User: How can a small helical binder grip a surface where nonpolar side chains lie among charged ones and exposed backbone? The target is large ribosomal subunit protein bL9 from Actinomycetota.

Target sequence: MKLILIEDVTGLGLRGESVEVKDGYANNFLIPKGLAVKSTKGKAREAGQLAREKMAKADRELKRAEESAQEISGRTFEVTAKTGEEGRLFGTITAKDIAVLLEKELKMQVDRKKIHLDEHIKSAGFHEARIKLHPQVEAIIHLKVLPE

Starting minibinder: GMSEETRRQFEANMRMARRVVRLVFPEEKQEEITRESADLILSMLRNGIDQEEALGIAVLDILRKAEKYEASQ

Predicted complex (target, then binder):
Amino acid sequence: MKLILIEDVTGLGLRGESVEVKDGYANNFLIPKGLAVKSTKGKAREAGQLAREKMAKADRELKRAEESAQEISGRTFEVTAKTGEEGRLFGTITAKDIAVLLEKELKMQVDRKKIHLDEHIKSAGFHEARIKLHPQVEAIIHLKVLPE
Amino acid sequence: GMSEETRRQFEANMRMARRVVRLVFPEEKQEEITRESADLILSMLRNGIDQEEALGIAVLDILRKAEKYEASQ
Repeated sequence: MKLILIEDVTGLGLRGESVEVKDGYANNFLIPKGLAVKSTKGKAREAGQLAREKMAKADRELKRAEESAQEISGRTFEVTAKTGEEGRLFGTITAKDIAVLLEKELKMQVDRKKIHLDEHIKSAGFHEARIKLHPQVEAIIHLKVLPE
Repeated sequence: GMSEETRRQFEANMRMARRVVRLVFPEEKQEEITRESADLILSMLRNGIDQEEALGIAVLDILRKAEKYEASQ
């Protein structure tokens, strides 16, 4: 099987080189690991069609993320929490809690790993959260944490 | 030493590759991924891989990298 290397492979060749290997090595290791792709005349046509499909999907996702960011960026959301001494929260408000809040208030599903806080929210008052809606789109929201 | 034909093919492929990178990577990653794509495309062209095949492979590589980057965030 003729392949084109995507990465350098010790004992085989350098990135961008055409190599010929046994079908088993290609199909069970090199291709699944992303180290090489099959070299055929139809490869550009197949890749072009796949790329167009992925680009169209990526365009829709980017546009949706931009619309969501524009809707929420700069908004303030009120959250009540139990407090103890000196306005310290009995627990903390986490990225998970913010994800639940966004889903409840705006019907917006956000992976909590995409929500960033400078520090864990441990006190009442105003806080900021940054939400990465897309690799190219980020929104900033404000939280007003009120004692119960 | 890059031939005029290879330079023309490289520049044409890079115009498309930059568009794909811009669509699927955040601005801070775009220069890095574009540079990696340029190295790959140039190597393939210099090894006699035809222009359209080289572009197709580079685009697939960009998309695969974008999926891995997204999963790691």

Reply: It has to cover nonpolar surface without leaving polar groups cut off from both water and partners. Every structure and binding outcome here comes from computation, not experiment.

User: The first round makes Leu40Arg and Ser43Leu in the binder's second helix. What happens?

Reply: The pair is expected to hurt, so the starting design remains the baseline. Leu40 lies against target Ile6 and Arg15, while Ser43 hydrogen-bonds to that arginine's backbone. The variant cannot be placed reliably, so its contacts are unknown. A positive charge beside target Arg15 is a plausible problem, but neither mutation is tested alone.

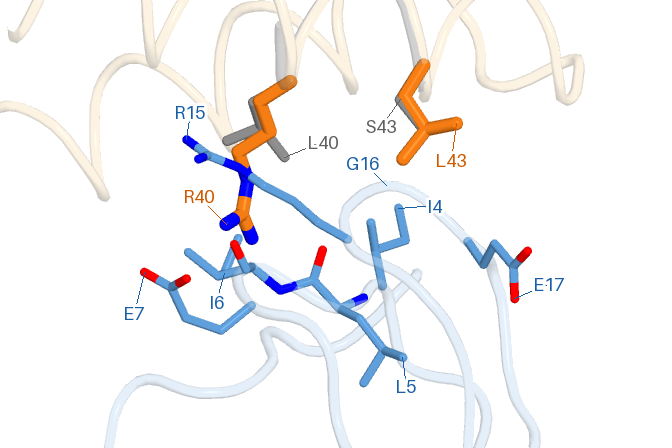
Leu40Arg and Ser43Leu overlaid on the earlier pose near target Ile6, Arg15 and Gly16, with old side chains gray, new ones orange and target residues blue. Throughout, dashed lines are the polar contacts of just the one model drawn; the discussion ignores those that don't recur across predictions.

User: What about Leu63Phe, in the third helix?

Reply: Predicted binding is much stronger, and this becomes the baseline. Leucine meets target Lys54, whereas phenylalanine also reaches Met55 and Ala58. The broad ring probably covers this stretch of target helix more fully. Elsewhere, binder Glu52 gains a salt bridge to target Arg52, while binder Leu60 loses contact with target Ala47.

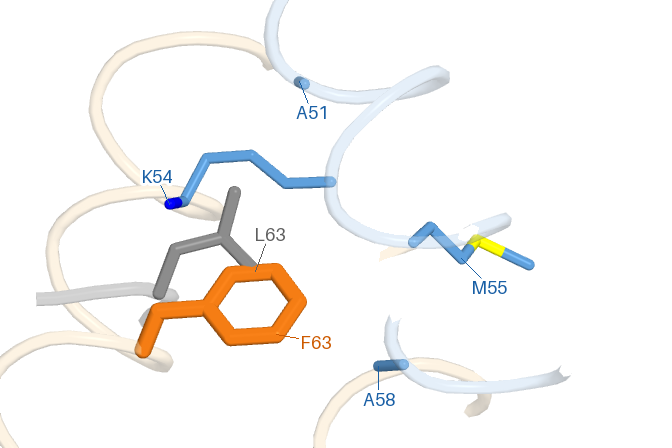
Leu63Phe beside target Ala51, Lys54, Met55 and Ala58.

User: And Gly56Asp, in the same helix?

Reply: Predicted binding is about the same, so glycine stays. It only grazes target Ala47 and Ala51, while aspartate rests against Ala47 and Gly48. The cost of bringing a charge against these small, uncharged residues may cancel the extra packing.

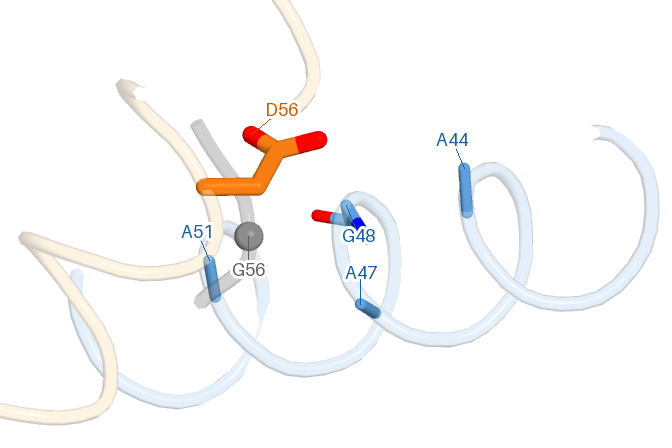
Gly56Asp with target Ala44, Ala47, Gly48 and Ala51.

User: How do Glu36Arg and Ser43Ala fare in the second helix?

Reply: They are expected to help, and both enter the baseline. Binder position 36 trades a backbone hydrogen bond with target Arg15 for a salt bridge to target Glu7. Ala43 replaces serine's hydrogen bond with packing against the same arginine, which also gains a salt bridge from binder Asp39. Better charge pairing may contribute, though the credit belongs to the mutations jointly.

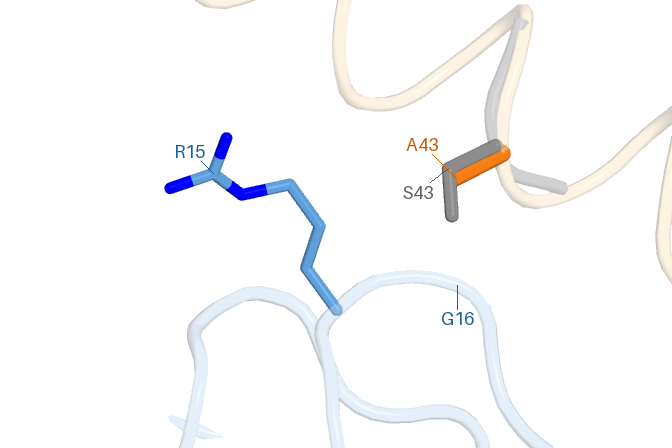
Ser43Ala beside target Arg15 and Gly16.

User: What does Glu70Ile do, near the end of the third helix?

Reply: It makes predicted binding much weaker and is dropped. Glu70 forms a salt bridge with target Lys114, while isoleucine finds no lasting partner. Losing that charge pair is the likely cause, although other contacts change too, including loss of the bridge from binder Asp39 to target Arg15.

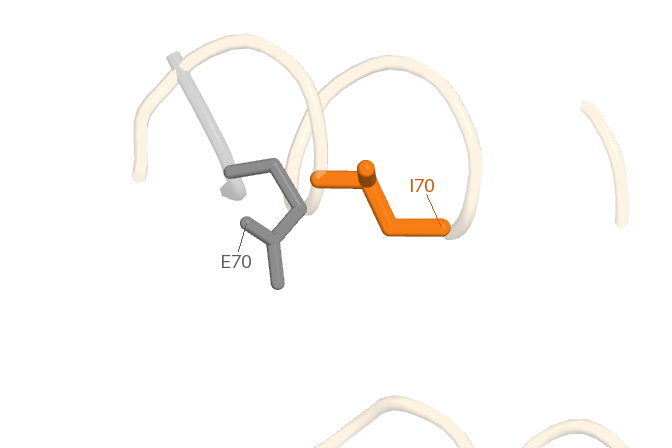
Glu70Ile with the old binder overlaid on the new pose and no target residue near enough to draw.

User: And Gln73Leu, at the binder's tail?

Reply: This is expected to hurt, so glutamine stays. It just brushes target Lys113, and leucine makes no steady contact. So faint a contact hardly explains the result. The whole pose also shifts, with binder Ala43 and Asp39 losing their hold on target Arg15, so the effect may be indirect.

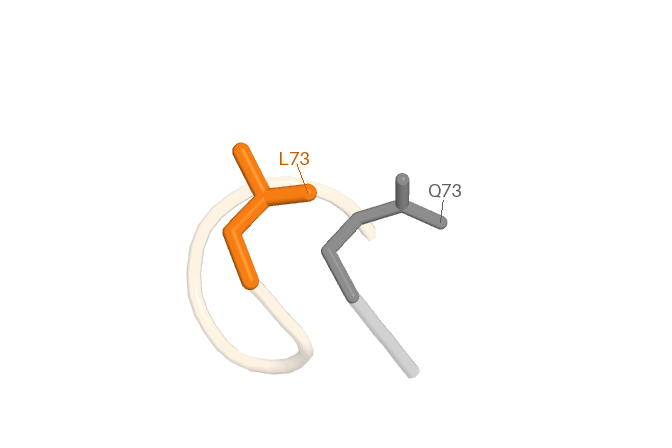
Gln73Leu with the old binder placed on the new pose and no target residue within drawing range.

User: What comes of Phe25Ala with Arg64His?

Reply: Predicted binding is weaker, and the baseline stands. Phe25, in the loop after the first helix, lightly touches target Gln136, and Arg64, in the third helix, lies against target Gly34. Neither replacement keeps a steady contact. The shorter side chains may lack the reach, but their effects cannot be separated.

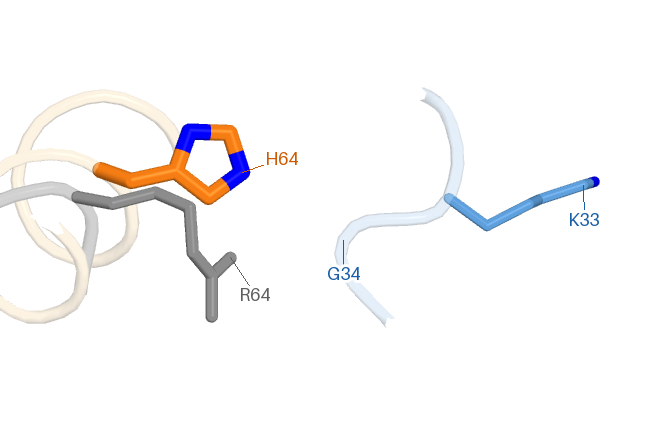
Arg64His near target Lys33 and Gly34.

User: This round has Asp50Glu, in the loop before the third helix. What is the result?

Reply: Predicted binding is essentially unchanged, and aspartate is retained. It sits against target Ala44, which the longer glutamate only skims. The charge is preserved, and this particular contact seems to matter little.

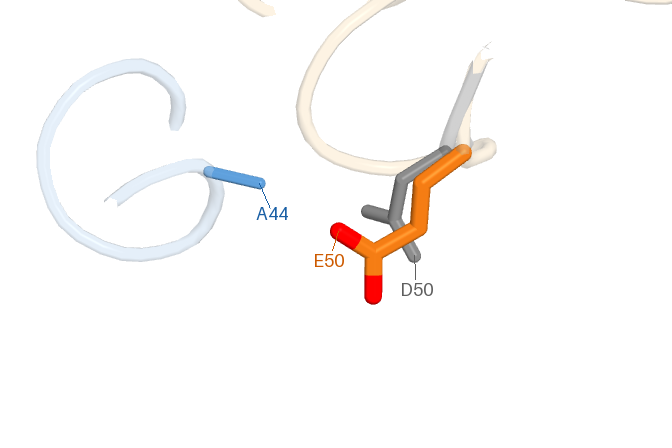
Asp50Glu next to target Ala44.

User: What about Leu55Ala and Ile57Val, both in the third helix?

Reply: Together they are expected to hurt, so neither is kept. Leu55 has a glancing contact with target Arg52 that alanine lacks. Val57 still meets target Ile4 and Val37, as isoleucine does, and adds Lys43, but the pose shifts. Trimming both side chains may change how the helix sits, since the local contacts alone offer little explanation.

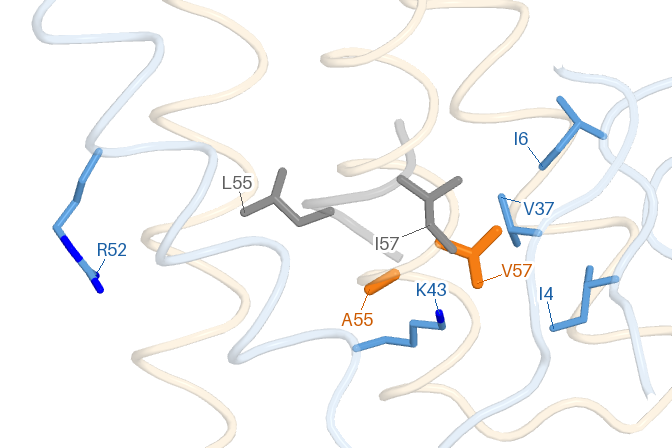
Ile57Val and Leu55Ala with target Ile4, Val37, Lys43 and Arg52.

User: And Val20Ala in the first helix, with Gly56Ile?

Reply: Predicted binding is stronger, and both join the baseline. Ala20 keeps valine's contact with target Met55. Ile56 settles against target Ala47 and Gly48, where glycine offers almost nothing. Aspartate reaches the same residues without a gain, which suggests that a nonpolar side chain suits them better, though Val20Ala may share the credit. Binder Leu60 also gains contact with target Ala51, and binder Pro26 with target Pro135.

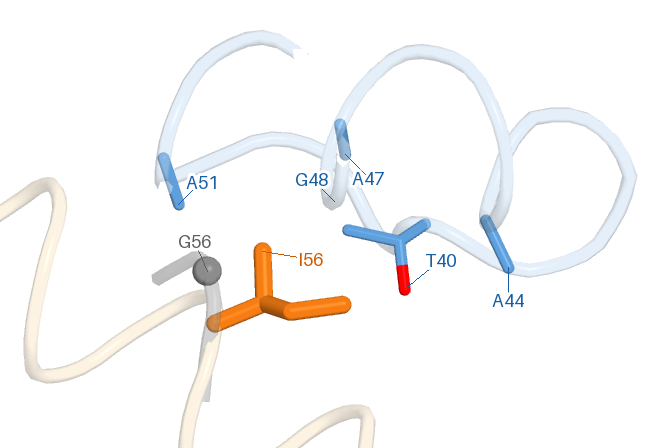
Gly56Ile among target Ala44, Ala47, Gly48 and Ala51.

User: How does the baseline respond to Asn47Asp and Leu60Ala?

Reply: Its predicted binding becomes much weaker, so both are discarded. Leu60, in the third helix, spans target Leu50, Ala51 and Lys54, and alanine holds none of them. In the second helix, Asn47 touches target Gly16 and Glu17. Aspartate keeps the latter contact and hydrogen-bonds to the backbone of target Ser18. Lost nonpolar packing is a likely cause, but placing an acid beside a glutamate could also contribute.

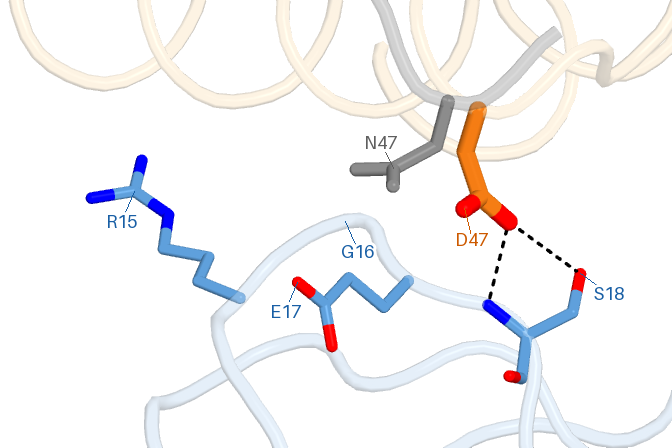
Asn47Asp beside target Arg15, Gly16, Glu17 and Ser18.

User: What does Asp61Leu change in the third helix?

Reply: It is expected to make little difference, and the baseline keeps aspartate. That side chain scarcely reaches target Ile6, whereas leucine packs against Ile6 and Val37. The chemistry looks suitable, and the contacts do not explain why no gain follows.

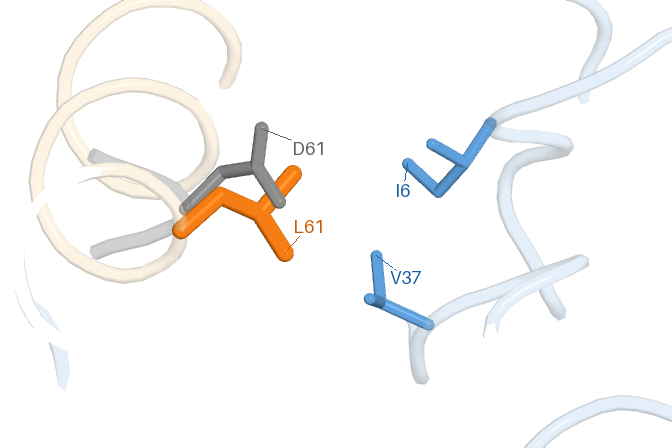
Asp61Leu with target Ile6 and Val37.

User: And a round with Phe25Arg and Phe63Gln?

Reply: That combination is expected to hurt a great deal and is not carried forward. Arg25 lies more closely against target Gln136 than phenylalanine does, but Gln63 retains only target Lys54, giving up Met55 and Ala58. Binder Leu23 also loses contacts with target Met55 and His134. A polar amide is probably a poor substitute for the ring at 63, although the loop mutation may add to the damage.

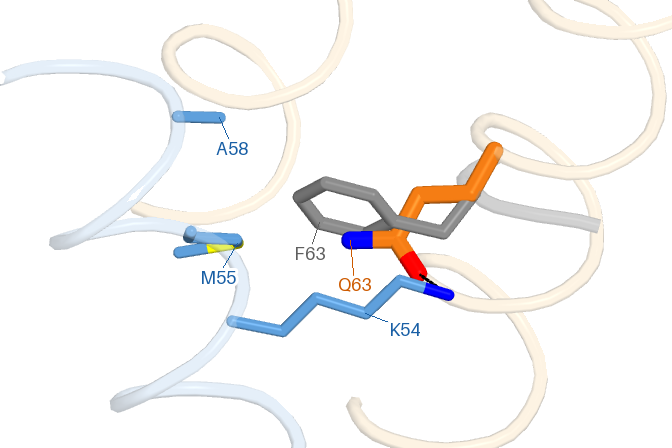
Phe63Gln beside target Lys54, Met55 and Ala58.

User: What about Ala43Gly, back in the second helix?

Reply: Predicted binding stays about level, so alanine remains. In this baseline it only brushes target Arg15 and Gly16, and glycine does likewise. Its methyl group appears to add little here.

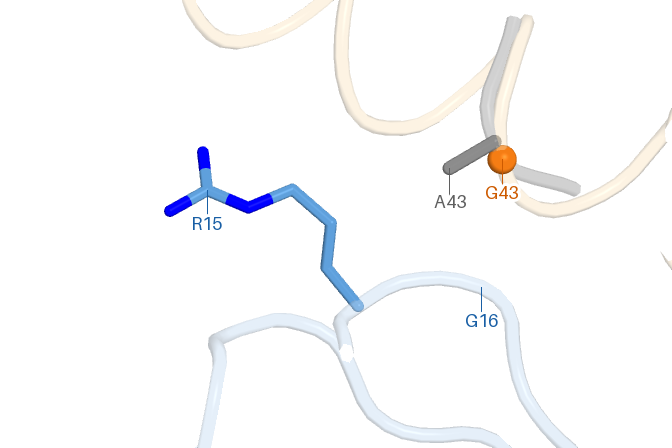
Ala43Gly near target Arg15 and Gly16.

User: How does Phe63Val do?

Reply: Predicted binding is weaker, and phenylalanine stays. Valine touches target Lys54 but misses Met55 and Ala58, as leucine and glutamine do. Because this mutation comes alone, it suggests that being nonpolar is not enough at this position, and that reach matters too.

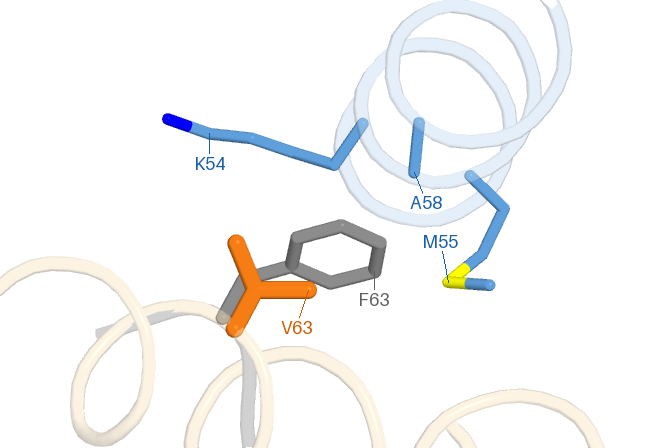
Phe63Val with target Lys54, Met55 and Ala58.

User: What happens with Ile57Val and Asp61Glu?

Reply: No clear change in binding is predicted, and the baseline is kept. Val57 holds target Val37 but loses Ile4, while Glu61 makes fuller contact with target Ile6 than aspartate does. These two third-helix changes may offset each other, or each may matter little.

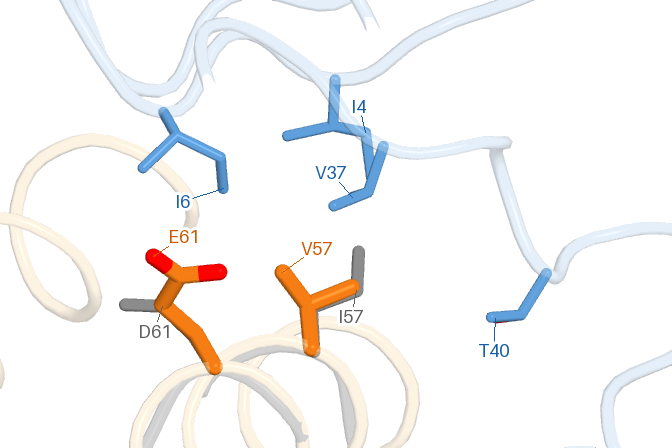
Ile57Val and Asp61Glu near target Ile4, Ile6, Val37 and Thr40.

User: Which design comes out best overall?

Reply: It is the one carrying Val20Ala, Glu36Arg, Ser43Ala, Gly56Ile and Leu63Phe. Its predicted binding is much stronger than the starting design's, and its interface is modelled with confidence.

Final sequence: GMSEETRRQFEANMRMARRAVRLVFPEEKQEEITRRSADLILAMLRNGIDQEEALIIAVLDIFRKAEKYEASQ

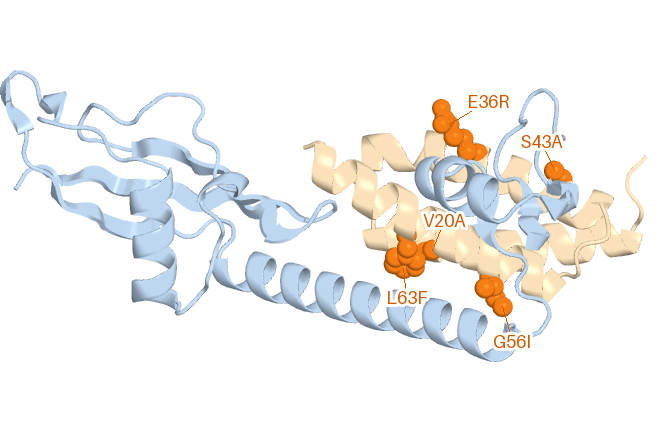
The whole final complex, with the target pale blue, the binder pale orange and side chains that differ from the start as orange spheres.

User: So what does this target want from a binder?

Reply: The predictions favor a nonpolar face on the binder's third helix, laid along the target helix from Ala47 to Ala58. The clearest preference is for a large ring at binder position 63, reaching target Lys54, Met55 and Ala58. Isoleucine at 56 and leucine at 60 extend that face, though their support comes from paired mutations. From the binder's first helix, Ala20 and Leu23 also cover target Met55. A second patch, around target Ile4, Ile6 and Val37, takes binder Leu40, Met44, Ile49 and Ile57.

Around these patches, the predictions favor matched polar partners, above all an acid at binder position 70 for target Lys114. Binder Arg19 pairs with target Asp59, and binder Glu53 hydrogen-bonds to target Ser39 and Thr40, though neither is tested by mutation. Binder Arg36 arrives in a favorable pair, but its bridge to target Glu7 is not among the final contacts.

They argue against shrinking binder Phe63 or making Glu70 or Gln73 nonpolar and, less certainly, against trimming Leu60 or putting a positive charge at position 40. Added contact does not always improve predicted binding, as aspartate at binder position 56 and leucine at 61 show.